The target is an N-acetylmuramoyl-L-alanine amidase from Holdemanella, or possibly one domain of it.

Target sequence: MHLNSSEYEANGYEIYCDFNNKNTLKVSNSILKQLDQFDYSTNRGLLDTNETPLYVVKNNKVDAILIEAGFISDDSDLYYLKNYTKNIATAIAKGIKKSLN

Its site includes a largely hydrophobic strand (A64 to E68), the loop through I72 and S73, and a helical surface from L78 to L100. The 93-residue starting minibinder paired its first strand with that target strand and laid its helix against the helical surface.

Starting design: DEDEDDEDGLLIIIGVPDDEGERYDLAAFDVKDPEAPLKVEQKDGVAVITGDEDFPPVEVKVADLPEDLKEEIEEIVESFAELQREALRELLQ

In silico complex, binder last:
């Protein structure tokens, strides 16, 4: 038997990027604003890949971000991931486009 | 010197976590060419994403798919990949 941690309602979207890379910060913030406008879950904000080691290989030539689009353990997040995928994908694309202009 | 698409490559990685912090299945796109094949290979709890020749590997910590959610997560990721690619093409042209 486990504690009720799986009923602990972590939810929302977040983006990991390298906070030392201003381009990825700009893109990530732009995407979060678009996701927030759709308002399908909690805006958990940005996470710094220098503090959470997602990138074990440095890449000075390629900007990269990781978008966690929702917690599969949360019924509402899962519902939006399954049924509103196009809305989420469009918000991500709009955020990218706005950050490039 | 300007690139063809206004950038040297922006890799977008999309994943889904559970409440224990485990990450599952990733979709990855090069915004410069969203139809270009990217390779995603998992080893030792890390997904390694590779692109073109000047694209050093990007590594992301991942977990194996839970058996009871595997099919559902795979469907979400596949749907994301198709729809995200389409949205990028339409908006970034």

All structures and binding effects here were computed, not measured. Every change was made to the binder, and each variant was compared with the current lead, initially the starting design.

## Variant 1: R23P, F80Q

Binder R23 formed a salt bridge with target E68, while F80 nestled against target A69, L81, T85 and I88. Changing both was a probable large impairment. No reliable bound arrangement emerged, so neither change could be singled out.

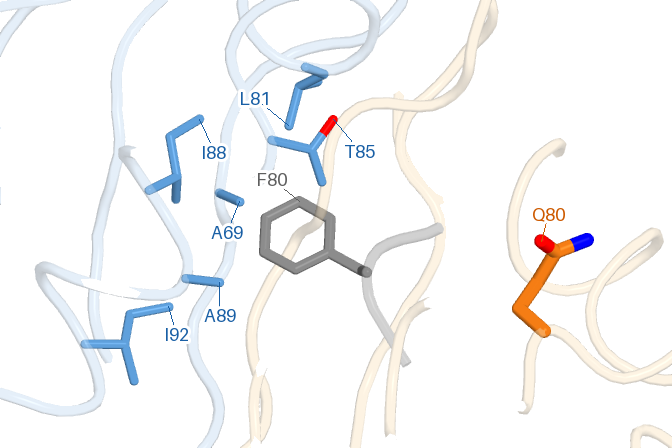
F80Q overlaid on the earlier pose near target A69, L81, T85 and I88, with old side chains gray, new ones orange and target residues blue. Dashes in these pictures mark polar contacts in a single prediction; the description keeps to bonds found in a majority of the models.

## Variant 2: I14V, I73L

Binder I14 grazed the target strand, and I73 touched target I72. The computed call on this pair was unfavorable. V14 met target I67 and I92, and L73 still reached I72, so the contacts offered little explanation.

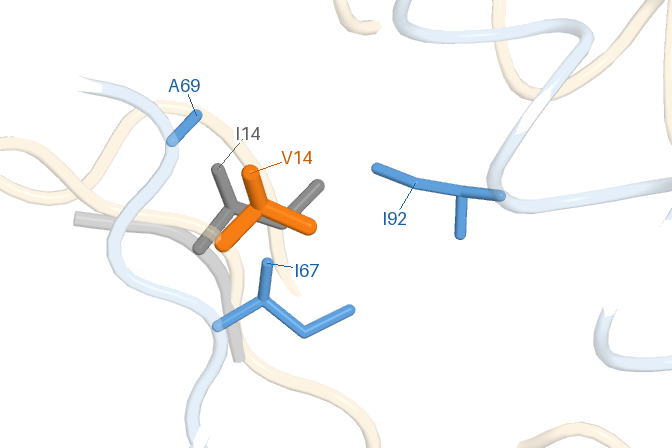
I14V near target I67, A69 and I92.

## Variant 3: L10K, Y24R, L69I, E72D

Binder L10 rested on target V27 and D63, Y24 and (faintly) L69 on I72, and E72 paired with K82. For predicted binding, the set was strongly detrimental. K10 moved to target L100, I69 stayed marginal, and R24 and D72 lost contact. Aspartate may have been too short to reach the lysine.

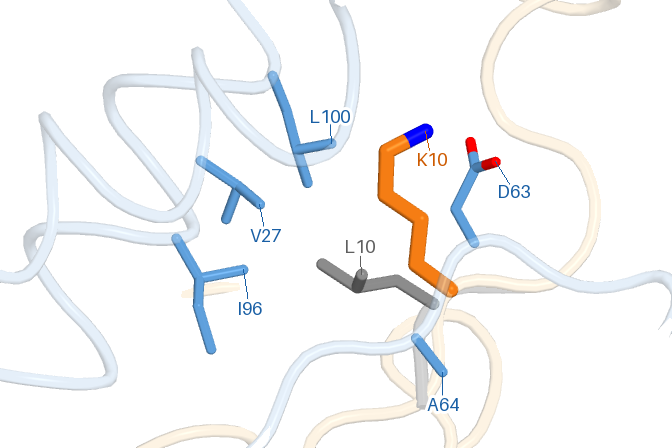
L10K near target V27, D63 and L100.

## Variant 4: D18K, Y24E, E59R, L91E

Binder D18 and Y24 touched target I72, E59 touched V56, and L91 lay on A93 and K94. Together the changes were a probable major setback. E24 disengaged and binder D19 lost target S73, although K18, R59 and E91 gained hydrogen bonds involving backbone atoms. New charges beside nonpolar surfaces may have outweighed those gains.

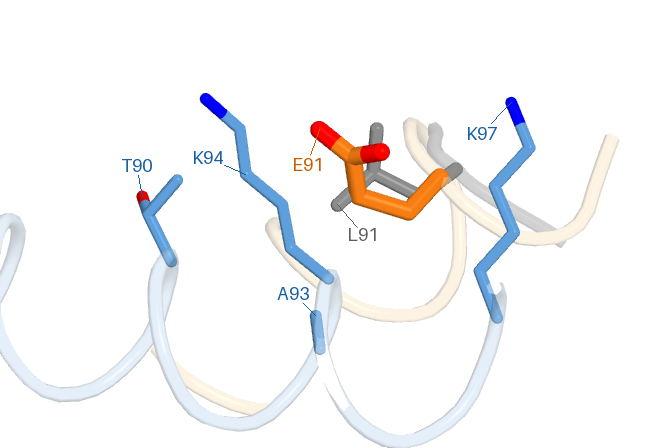
L91E near target A93, K94 and K97.

## Variant 5: E7Y, I12W, I14F, Q84V

Binder E7 was free and I14 marginal, while I12 contacted target I65 and I96, and Q84 hydrogen-bonded to A89's backbone. The prediction came out unfavorable. Y7 reached target V62, W12 shifted to I67, F14 met A69 and V84 only leaned on A89. A hydrogen bond between the strands vanished, perhaps because the aromatic rings crowded them.

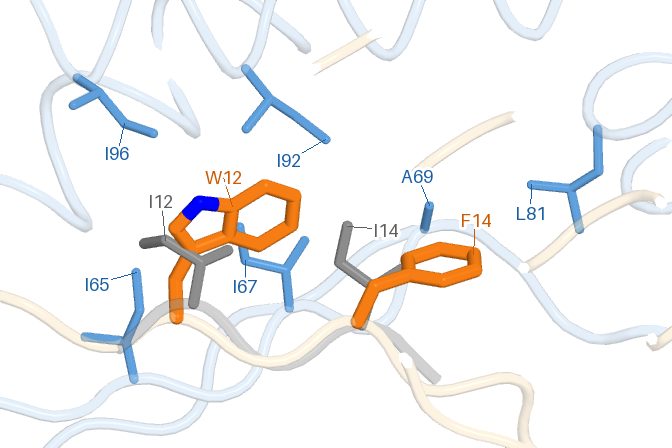
I12W and I14F near target I65, I67, A69 and I96.

## Variant 6: Y24E, V60G

Binder Y24 sat against target I72, and V60 against Y55. For modelled binding, the pair was very detrimental. Both contacts disappeared, as did binder R23's salt bridge. Glycine offers no side chain for packing and may also have loosened its strand.

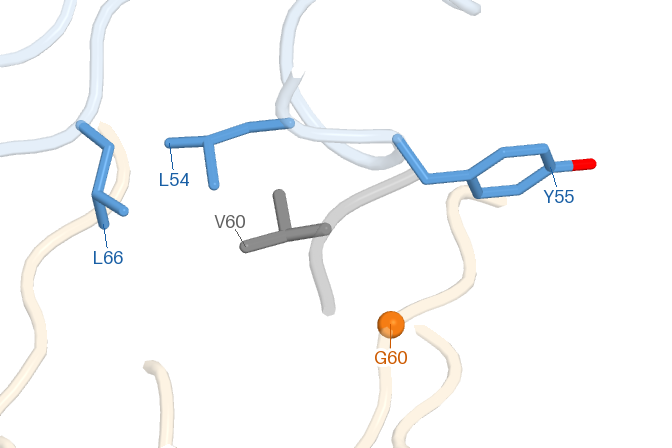
V60G near target L54, Y55 and L66.

## Variant 7: G15Y, V31I

Binder G15 made backbone hydrogen bonds to target I67 and A69, and V31 touched I96. These changes were a probable impairment. Y15 kept those bonds and added one to target E68, and I31 held I96. However, binder R23 lost its packing against E68, suggesting that the tyrosine displaced a neighbor.

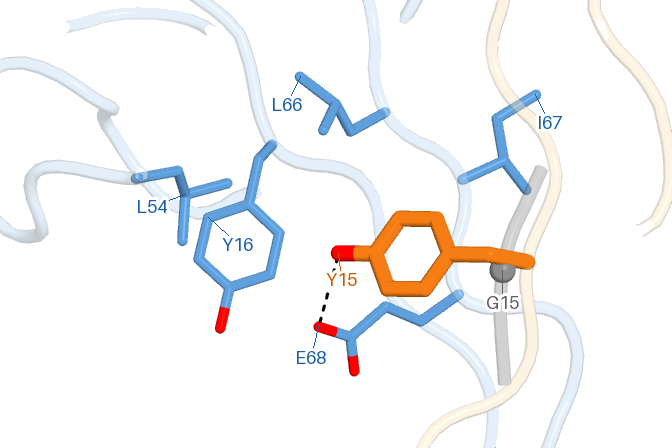
G15Y near target L66, I67 and E68.

## Variant 8: P56K, P57D, L88M, L91W

Binder P56 contacted target N59 and V62, P57 was free, and L88 and L91 flanked A93. The computed verdict was unfavorable. M88 added target I96 and W91 added T90 and K97, but neither K56 nor D57 engaged. Removing two prolines may have relaxed a usefully rigid loop.

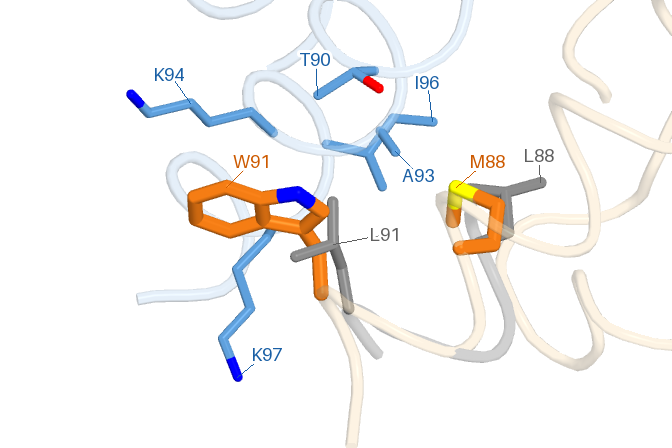
L91W and L88M near target T90, A93, I96 and K97.

## Variant 9: I13F, P17W

Both binder residues hydrogen-bonded to the target backbone, with I13 resting on L66 and P17 on E68 and F71. For predicted binding, enlarging them was detrimental. F13 added target V56 and A64, and W17 added E14, Y16 and G70. The extra contacts left the decline unexplained, though losing proline's rigidity may have mattered.

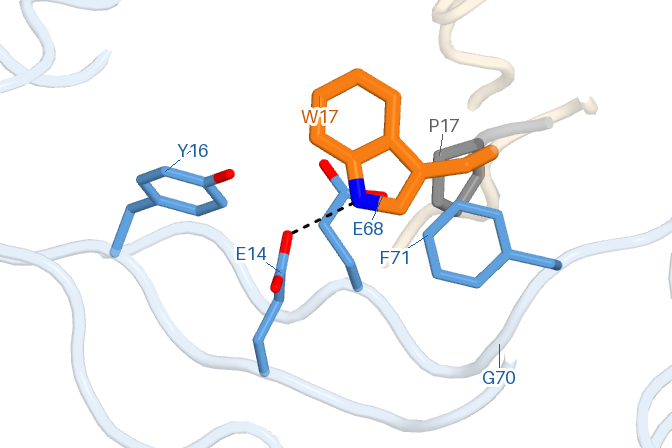
P17W near target E14, Y16, E68 and F71.

## Variant 10: P56H, V58Y, K61V, L88D

Binder P56 touched target N59 and V62, V58 and K61 skimmed N59 and L54, and L88 met A93. The combination was a probable severe impairment. Of the four, only Y58 held a contact, with target N60. Losing the proline and putting a charge opposite A93 were both plausible costs.

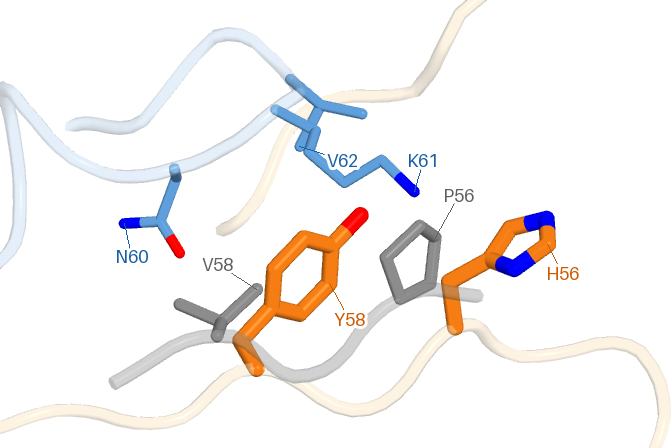
V58Y and P56H near target N60, K61 and V62, with the old binder overlaid on the new pose.

## Variant 11: V16P, I73V, Q84L, A87L

Binder V16 and I73 shared target I72, V16 also reached L81, and Q84 and (lightly) A87 met A89. The modelled call was unfavorable. Both leucines settled against the target helix and V73 kept I72, but P16 lost L81 and binder G15 lost its bond to A69. Proline may have distorted the strand.

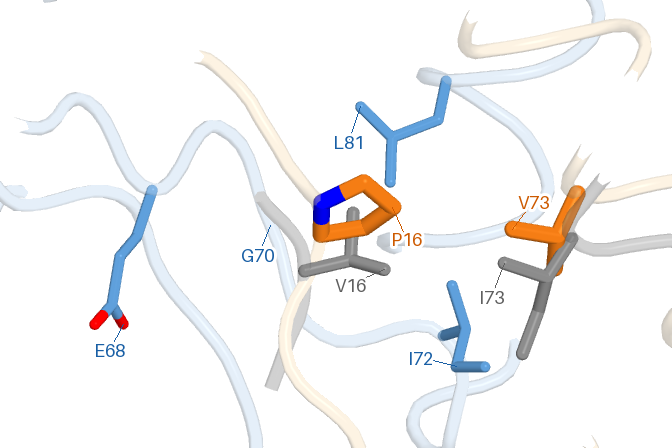
V16P and I73V near target I72 and L81.

## Variant 12: F80Q, E90L

Binder F80 contacted target A69, L81, T85 and I88, while E90 had no lasting partner. For predicted binding, this pair was beneficial, and it became the current lead.

Q80 stayed against target T85 and I88 and hydrogen-bonded to T85's backbone. Binder L88 and L91 gained target I96 and K97, though Y24 left I72 and G15 and Q84 each lost a hydrogen bond. The smaller glutamine may have let the helix reseat, but L90, despite making no steady contact, could have helped by stabilizing it.

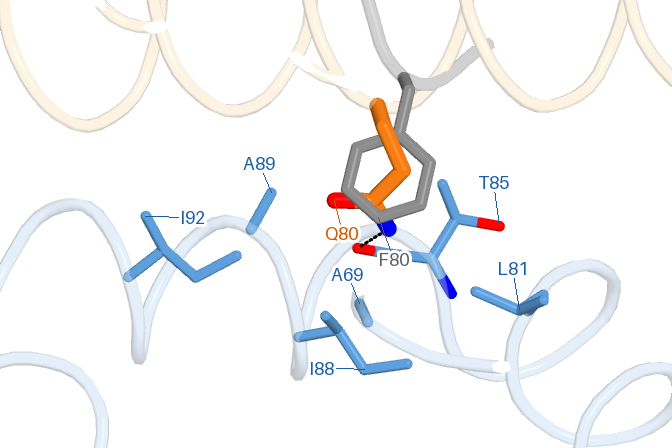
F80Q near target L81, T85 and I88.

## Variant 13: L11R, E72L, Q84K, L91F

Binder L11 paired with the target strand, E72 bridged to K82, Q84 touched A89 and I92, and L91 spanned A93, K94 and K97. The changes were a probable large loss. R11 kept the pairing and bonded to target N60, but the other three disengaged and the binder shifted. Its helix had apparently lost too many footholds.

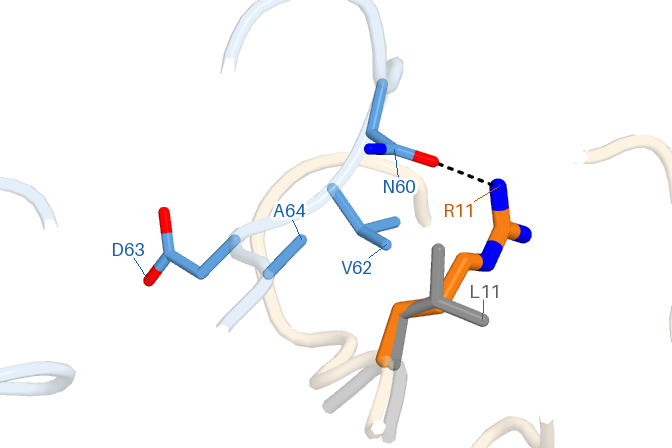
L11R near target N60, D63 and A64.

## Variant 14: R23A, V46L, E59I, L91R

Binder R23 engaged target Y16, L54, L66 and E68, V46 was free, E59 bonded to V56's backbone, and L91 lay along the target helix. The computed call was strongly unfavorable. With no dependable bound structure, the cause stayed unclear.

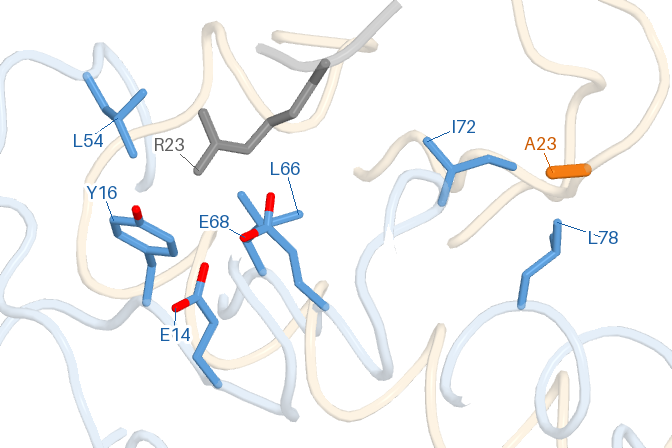
R23A overlaid on the earlier pose near target Y16, L54, L66 and E68.

## Variant 15: R23P, D30N, D54N, L65A

Binder R23 held its E68 salt bridge and Y16 hydrogen bond with the target, while the other three had no lasting contacts. For modelled binding, the set was beneficial, and it became the current lead.

P23 only brushed target L66 and E68, and the other three stayed out of contact. Binder E22 gained target L54, and L91 gained a backbone hydrogen bond to K97. A stiffer loop or fewer acidic groups may have helped. This design contained both changes from variant 1, so their effect apparently depended on the surrounding sequence.

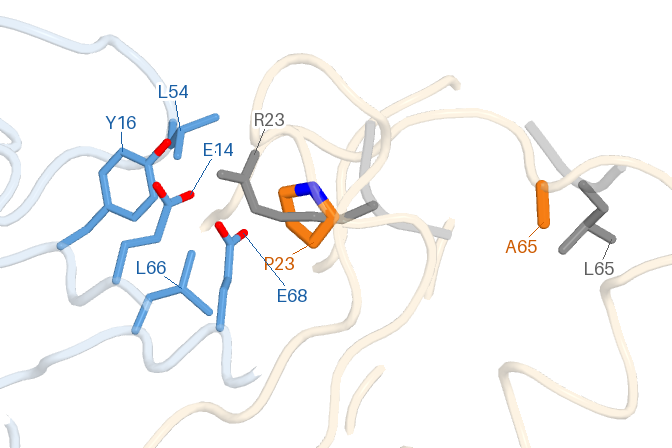
R23P and L65A near target Y16, L66 and E68.

## Variant 16: P17G, S79A

Binder P17 rested on target E68 and F71, and S79 grazed T85. The pair was a probable impairment. A79 stayed marginal, and G17 bonded to target I72's backbone but gave up the ring's packing. Binder V16 and D19 lost target I72 and S73, suggesting that proline had steadied this stretch.

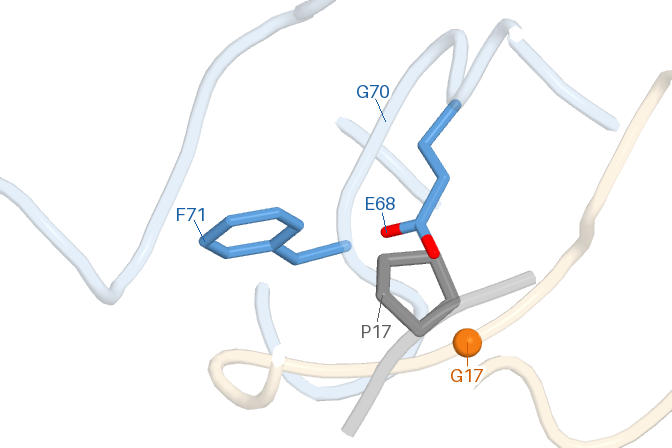
P17G near target E68, G70 and F71.

## The final design

Variant 15 was the best overall, with a confidently modelled interface and far better predicted binding than the start. It carried R23P, D30N, D54N, L65A, F80Q and E90L.

Final design: DEDEDDEDGLLIIIGVPDDEGEPYDLAAFNVKDPEAPLKVEQKDGVAVITGDENFPPVEVKVADAPEDLKEEIEEIVESQAELQREALRLLLQ

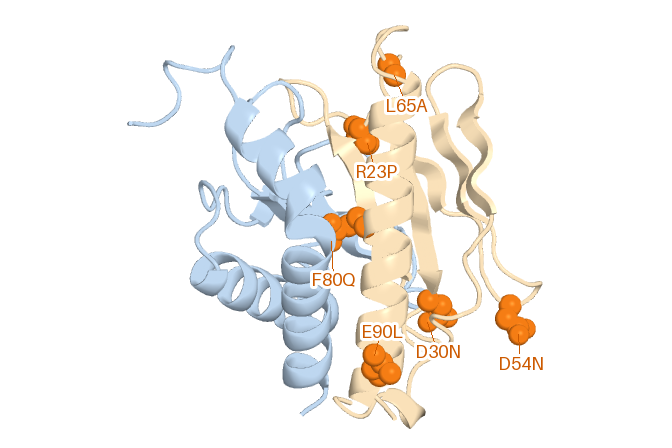
The final complex, with the target pale blue, the binder pale orange and changed side chains as orange spheres.

## What this target wants

The predictions favor a binder strand whose positions 11, 13 and 15 pair with the target backbone from D63 to I67. They favor aliphatic side chains at 10 to 14 and 16, glycine at 15, and proline at 17 against target E68 and F71. Nearby, binder P56 and V60 supply compact packing against target V62 and Y55.

Along the binder helix, they favor glutamate at 72 for target K82, isoleucine at 73 for I72, glutamine at 80 and 84 for T85 to I92, and leucine at 88 and 91 around A93. Proline at 23 suited the final sequence, where a salt bridge to target E68 was dispensable.

They disfavor aromatic bulk or a proline at 16 in the paired strand, removing the prolines at 17 and 56, and new charges against nonpolar patches. Extra contacts alone often failed to improve predicted binding. Since every variant combined changes, these preferences remain inferences about individual positions.